# Recognition of a bacterial DUF1259 protein by a nanobody

A binder that covers a mixed surface must bury nonpolar side chains while compensating the charged and polar groups it takes out of water. This site on a bacterial DUF1259 domain-containing protein posed that problem across helix, strand and loop. Every structure and binding outcome described here was computed, and none was measured.

Target sequence: MFSVPAMGVATAINLQATGATTAVATGDFVLIASEENPVARALRANGIAVTALHSHMLNENPRLLFMHFWGEGDAVKLARGLRAALDQMDIKRT

Starting nanobody: QVQLVESGGGLVQVGGSLRLSCVVSGSIDNAIFVGWYRQAPGKRREMVADIFVDGIIDYAGSVKGRFTISRDNAKKTSYLQMNNVKPEDTGVYYCRLFGSSSYWGQGTQVTVSS

The two are predicted to dock like this:
């Protein structure tokens, strides 16, 4: 079953077609510190900009970070970037 | 709780066809994509095909044009149609659903014989 991710403290991704082969990717990743650089690299390698990064709460353990992103362009390239970024999270959370 | 159950694996001749199914049970919040991965003995698990929430599909280069991923949301089922199979397609095929975390099935063996 597929559904649009809920907004809040969980990673939220919107990938919406704008043409036959084009899309806009927007949303935020909820990350721990070790995931920040790998996730950002995966996004940037696929044309997705990191638009903001901020902490959820000071002094929490582990510290959660919200990484906001935006990209537009080739739909498959954007999807690959999102999958690559999600894979960086999956290694430590399984 | 979420469970994924693969079926449809088995022995198939080179050049033949096989269809794998993955049935998802349980409640899923925030599903982002469903996909198929495979692992040959001694090799790393590799992506075969993913289908994202709004229908965007990605295939590994080695299967493009031969394999087709699809889904039936009413049945909570993902399919991988494998056509023109090759010996290098042999491996354990896993269904993956990514929501708040990854969920994996137990795997189904596909063996391509000449």
């Amino acid at each position: 079953m597929f559904s649009v991710p809920a907004m809040g403290v969980a990673t939220a991704i919107n990938l919406q077609a704008t043409g036959a082969t084009t899309a806009v990717a927007t949303g935020d990743f909820v990350l721990i510190a070790s995931e920040e650089n790998p996730v950002a690299r995966a996004l940037r390698a696929n044309g997705i900009a990191v638009t903001a990064l901020h902490s959820h709460m000071l002094n929490e353990n582990p510290r959660l970070l919200f990484m906001h992103f935006w990209g537009e362009g080739d739909a498959v390239k954007l999807a690959r970037g999102l999958r690559a970024a999600l894979d960086q999270m999956d290694i430590k959370r399984t | 709780q979420v469970q994924l159950v693969e079926s449809g694996g088995g022995l198939v001749q080179v050049g033949g066809s096989l269809r794998l199914s993955c049935v998802v049970s349980g409640s899923i919040d925030n599903a982002i994509f469903v996909g198929w991965y495979r692992q040959a003995p001694g090799k790393r698990r590799e992506m075969v095909a993913d289908i994202f929430v709004d229908g965007i599909i990605d295939y590994a280069g080695s299967v493009k044009g031969r394999f087709t991923i699809s889904r039936d949301n009413a049945k909570k089922t993902s399919y991988l149609q494998m056509n023109n199979v090759k010996p290098e397609d042999t491996g354990v095929y896993y269904c993956r659903l990514f929501g708040s975390s990854s969920y994996w099935g137990q795997g189904t063996q596909v063996t391509v014989s000449s």

Residues were numbered sequentially along each chain, without an antibody numbering scheme. In the starting model, the binder's Ile32, Phe33, Phe52, Ile56 and Phe98 covered a nonpolar patch that included target Ile13, Leu15, Ala79 and Leu86. Binder Asp50 paired with target Arg83, Asp58 with Arg80 and Arg83, and Arg96 with Asp87 and Asp90. Each round mutated the working design, the best obtained up to that point.

## Round 1: G55D

For the G55D variant, binding to the target probably persisted unchanged. Neither glycine nor aspartate at this CDR2 position kept a steady target contact, so the added charge presumably stayed in water. The mutation was not retained.

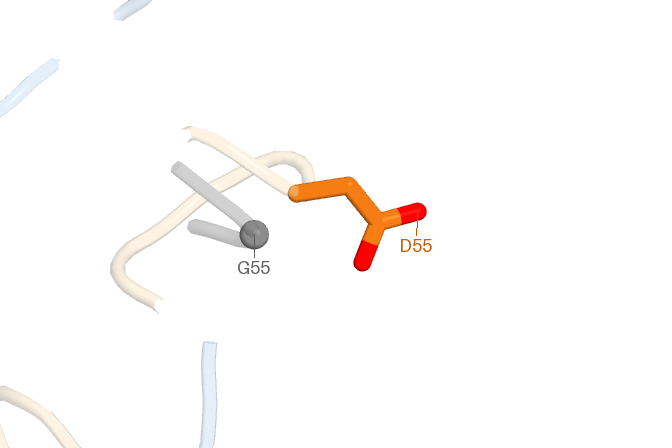
G55D, with no target residue near enough to draw; close-ups show the old side chain in gray, the new in orange and target residues in blue. These views use one predicted model apiece and draw its polar contacts as dashes; the text counts only contacts that most of the models share.

## Round 2: V53L

V53L in the binder's CDR2 was expected to leave affinity intact. Leucine, like valine, found no lasting partner, although the pose moved and binder Asp54 gained a hydrogen bond to the backbone of target Ala17. Extra hydrocarbon brought no apparent benefit, and valine stayed.

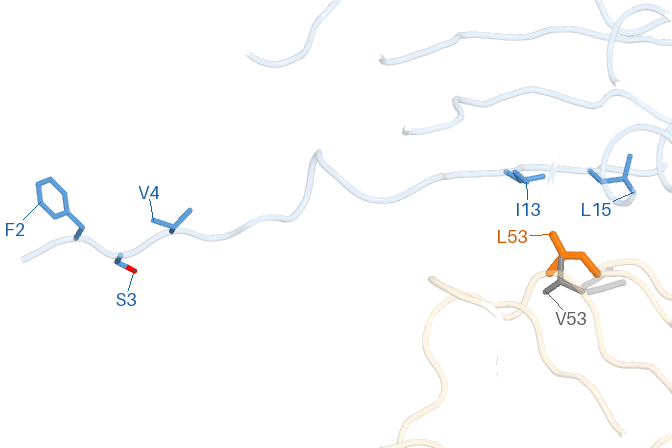
V53L with target Phe2, Ser3, Val4, Ile13 and Leu15.

## Round 3: D58W and F98I

Judged against the working design, the D58W/F98I variant's predicted hold was looser. Asp58 in CDR2 had lain against target Val76 and formed salt bridges with Arg80 and Arg83, while Phe98 in CDR3 had covered target Leu86. The variant could not be placed reliably. Replacing a carboxylate with a bulky indole was a plausible cost, but the two mutations were not separated, and both were dropped.

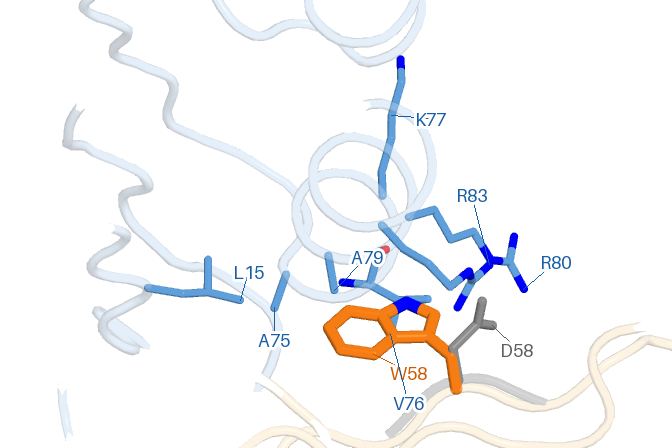
D58W, laid onto the earlier design's pose, with target Val76, Arg80 and Arg83.

## Round 4: N30P and D58S

For the N30P/D58S variant, binding probably deteriorated. Asn30 in CDR1 had only grazed target Ala10, whereas Asp58 had engaged the target's arginines. Again no dependable pose emerged. The loss of Asp58 in both rounds suggested that its charge mattered, though proline could also have distorted CDR1. Neither mutation was kept.

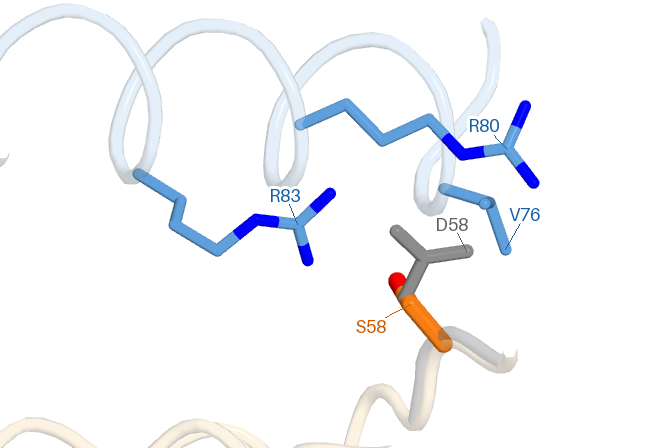
D58S, laid onto the earlier design's pose, with target Val76, Arg80 and Arg83.

## Round 5: D54A

D54A in CDR2 was expected to raise affinity. The aspartate had rested against target Leu15; alanine only brushed that residue, and the pose shifted. A carboxylate beside a leucine gives up hydration without gaining a countercharge, so removing it may have relieved a penalty. The variant became the working design.

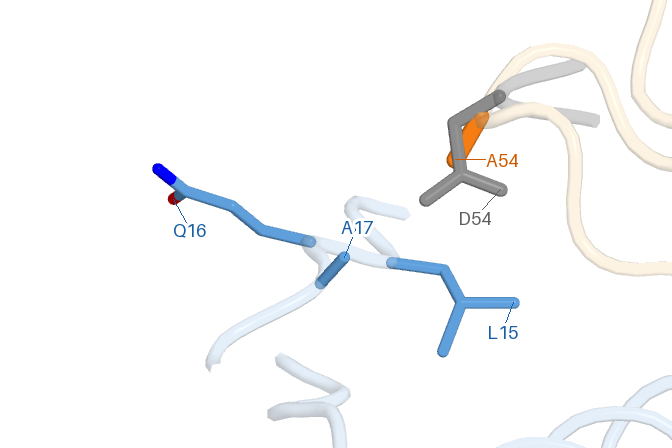
D54A with target Leu15, Gln16 and Ala17.

## Round 6: F52S and R96G

Relative to the new working design, the F52S/R96G variant's predicted hold was far looser. Phe52 in CDR2 had covered target Leu15 and Ala79, and Arg96 in CDR3 had formed a salt bridge with target Asp87. With both ring and charge removed, the modelled placement became uncertain. The loss could not be apportioned, and the pair was discarded.

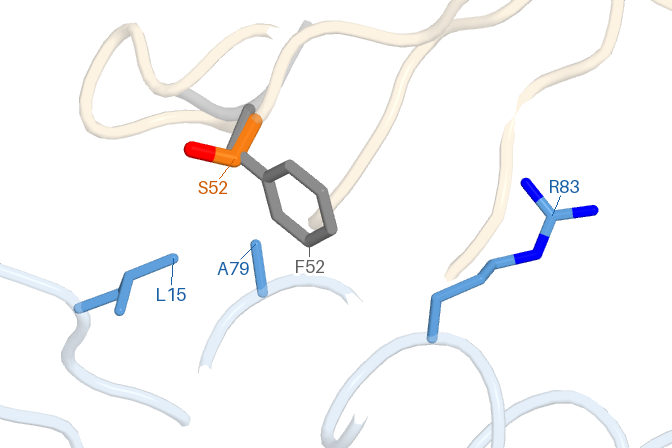
F52S with target Leu15, Ala79 and Arg83.

## Round 7: F33L

For the F33L variant, binding probably remained much the same. Phe33 in CDR1 had touched target Arg83 and Leu86, and leucine kept only Leu86. The pose adjusted, bringing binder Phe52 against target Leu82, which may have compensated. An aromatic ring seemed dispensable here, but Phe33 stayed.

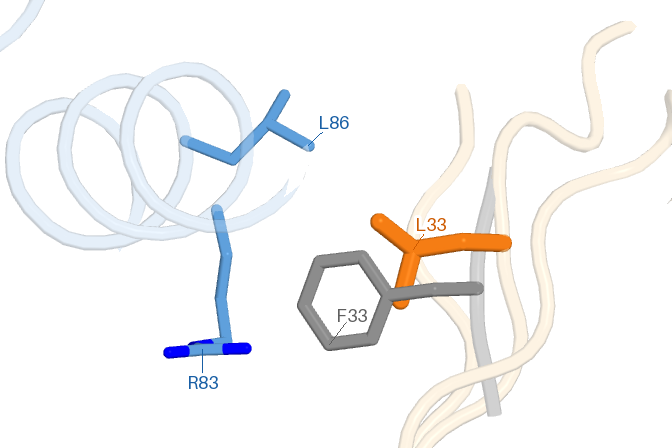
F33L with target Arg83 and Leu86.

## Round 8: R96E

R96E in CDR3 was expected to lower affinity sharply. Arginine had paired with target Asp87, and the glutamate variant gave no trustworthy pose. Charge reversal probably replaced attraction with repulsion at the acidic part of the helix. Together with round 6, this argued for a positive charge here, and Arg96 was preserved.

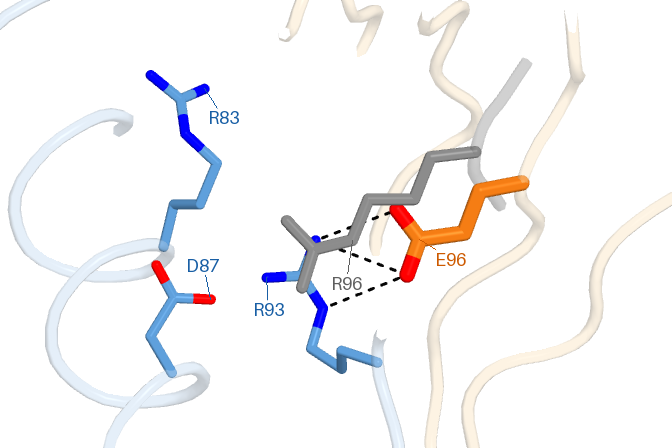
R96E with target Arg83, Asp87 and Arg93.

## Round 9: V53Q

Judged against the working design, the V53Q variant's predicted hold was far firmer. Where valine in CDR2 had lacked a steady partner, glutamine hydrogen-bonded to the backbone of target Ile13 and Leu15. The pose moved, bringing binder Phe52 against target Arg83 and binder Phe98 against target Asp90.

A side-chain amide can both donate and accept hydrogen bonds, which suits the exposed backbone of a strand. Leucine has no such groups, and this could explain its lack of effect in round 2. V53Q joined D54A in the working design.

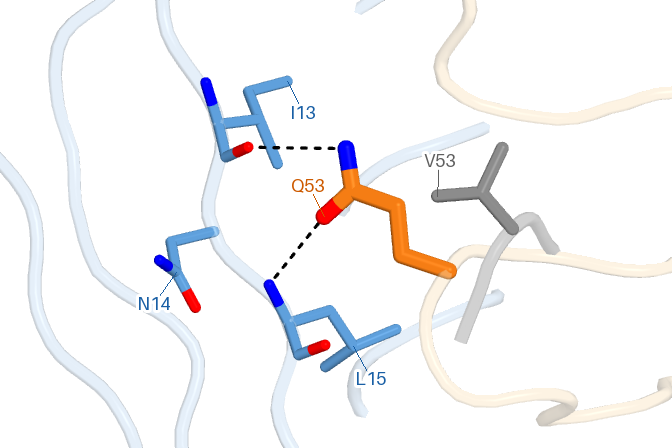
V53Q with target Ile13, Asn14 and Leu15.

## Round 10: G55D and F98Q

For the G55D/F98Q variant, binding probably improved. Position 55 still made no steady contact. In CDR3, Phe98 had touched target Leu86 and Asp90, whereas glutamine touched only Leu86. In CDR1, Ile28 gained a backbone-to-backbone hydrogen bond with target Val4, and Asn30 met target Ala12 and bonded to the backbone of Ile13. Binder Phe33 lost contact with target Leu86.

A polar amide may have suited the helix's acidic end better than a phenyl ring. G55D alone had been neutral, but in an earlier background, so the credit remained unassigned. Both mutations were carried forward.

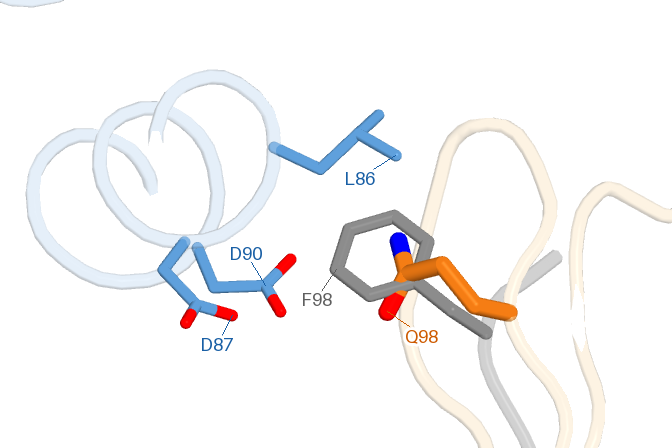
F98Q with target Leu86, Asp87 and Asp90.

## Round 11: I56L and S102E

I56L and S102E together were expected to lower affinity greatly. In CDR2, leucine kept isoleucine's contacts with target Leu15 and Ala75 but lost Val76. In CDR3, Ser102 had hydrogen-bonded to target Asp90, whereas glutamate placed a like charge near Asp87. The pose shifted, and CDR1 lost contacts with target Val4, Ala6 and Ile13. Repulsion and poorer packing were both plausible causes, and neither mutation was kept.

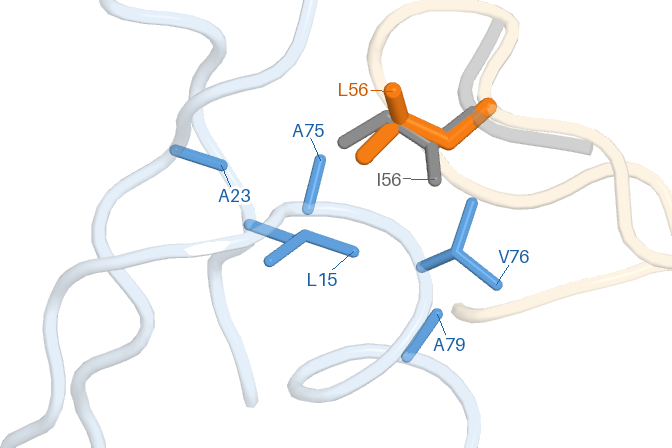
I56L with target Leu15, Ala75, Val76 and Ala79.

## Round 12: N30R and F33L

Compared with the working design, the N30R/F33L variant's predicted hold was much looser. Asn30 had nestled against target Ala12 and Ile13, bonding to the backbone of Val4 and Ile13. Arginine made no stable contact, and neighbouring CDR1 contacts faded as the pose moved. Leu33 still met target Arg83, as Phe33 had. The earlier tolerance of F33L pointed toward the long, charged arginine as the cause, although the background had since changed. The pair was set aside.

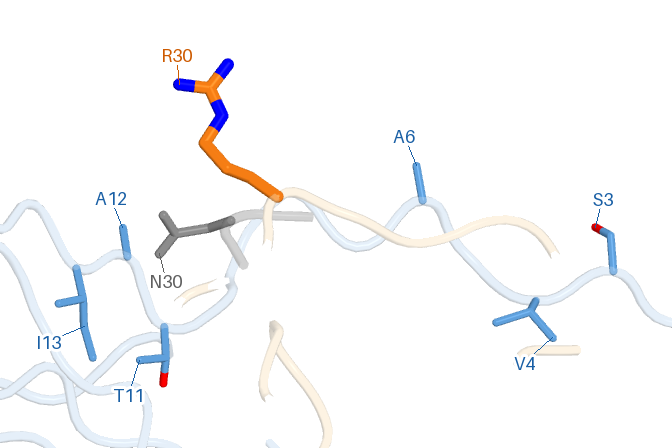
N30R with target Val4, Ala12 and Ile13.

## Round 13: S102V

For the S102V variant, binding probably persisted unchanged. Valine in CDR3 exchanged the hydrogen bond to target Asp90 for simple contact, so the hydroxyl appeared dispensable. The CDR1 contacts lost in round 11 disappeared here too, suggesting that their loss alone had not explained that decline. Ser102 stayed.

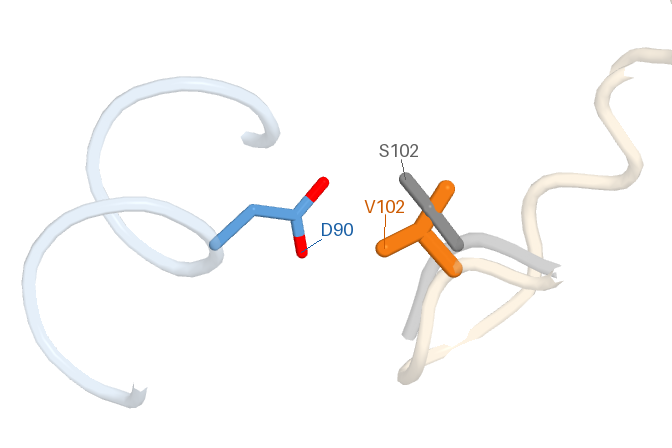
S102V with target Asp90.

## Round 14: F52D

F52D in CDR2 was expected to lower affinity severely. The ring had spanned target Leu15, Ala79 and Arg83, while aspartate reached only Leu15. Binder Phe33 gained contacts with target Ala79, Leu82 and Leu86, and CDR1 lost others. Like serine in round 6, aspartate was probably too small and polar to cover this patch. Phe52 was retained.

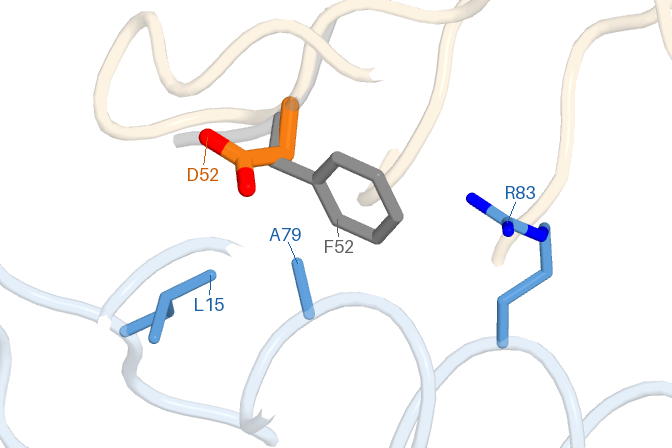
F52D with target Leu15, Ala79 and Arg83.

## Round 15: Q53Y

Judged against the working design, the Q53Y variant's predicted hold was far looser. Tyrosine lost glutamine's hydrogen bonds to the backbone of target Ile13 and Leu15 and only skimmed Ser3, Pro5 and Ile13. Some CDR1 contacts also lapsed. A hydroxyl on a rigid ring apparently could not reproduce the amide's geometry, and Gln53 stayed.

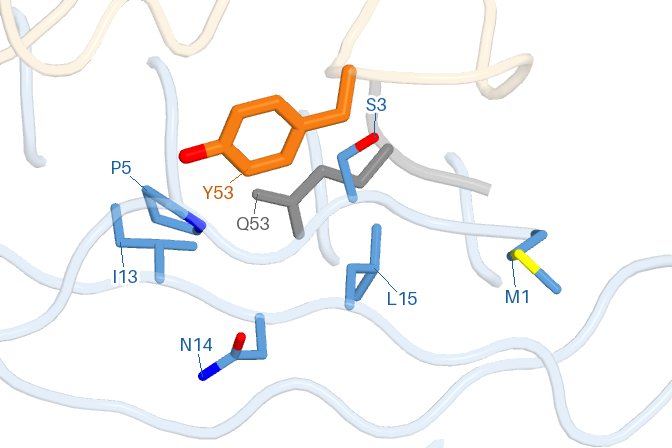
Q53Y with target Ser3, Pro5, Ile13 and Leu15.

## Round 16: A31V

For the A31V variant, binding probably stayed about the same. Ala31 in CDR1 had touched target Met1 and hydrogen-bonded through its backbone to Ser3. Valine kept no steady contact, and nearby contacts with target Val4, Ala6 and Ile13 were lost. The contacts did not explain the neutral outcome, unless this edge of the interface contributed little. Ala31 stayed.

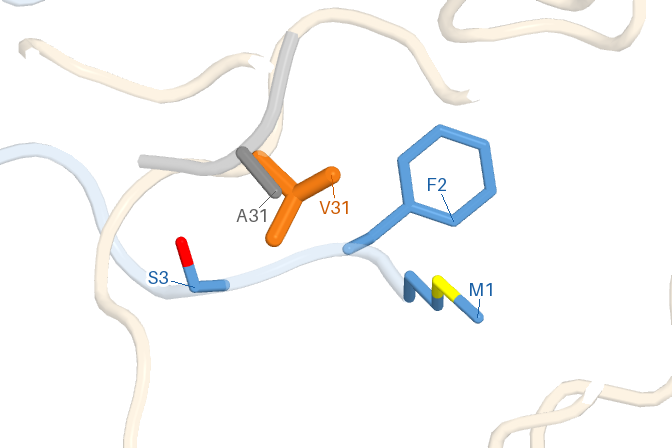
A31V with target Met1, Phe2 and Ser3.

## The resulting design

The best design was that of round 10, carrying V53Q, D54A, G55D and F98Q. Its interface was modelled with confidence, and its predicted binding far surpassed that of the start.

Final nanobody: QVQLVESGGGLVQVGGSLRLSCVVSGSIDNAIFVGWYRQAPGKRREMVADIFQADIIDYAGSVKGRFTISRDNAKKTSYLQMNNVKPEDTGVYYCRLQGSSSYWGQGTQVTVSS

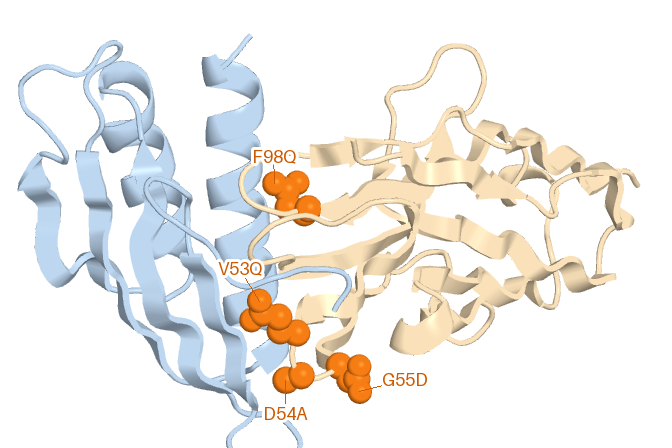
The final complex, with the target pale blue, the binder pale orange and the side chains that differ from the start as orange spheres.

## What the target asked of a binder

The predictions most clearly favored binder Gln53 for bonding to the target's strand backbone, a large nonpolar Phe52 across target Leu15 and Ala79, and a positive Arg96 facing target Asp87 and Asp90. They also preferred alanine to aspartate at binder position 54.

Evidence from paired mutations was less certain. It favored keeping binder Asp58 opposite target Arg80 and Arg83, a compact Asn30 beside target Ile13, and Ile56 against target Val76, with Gln98 and Asp55 adopted together. Binder positions 31, 33 and 102 each tolerated a modest nonpolar replacement.

In the binder, the models disfavored a small polar residue at 52, tyrosine at 53, and negative charge near the target's aspartates, clearly at 96 and possibly at 102.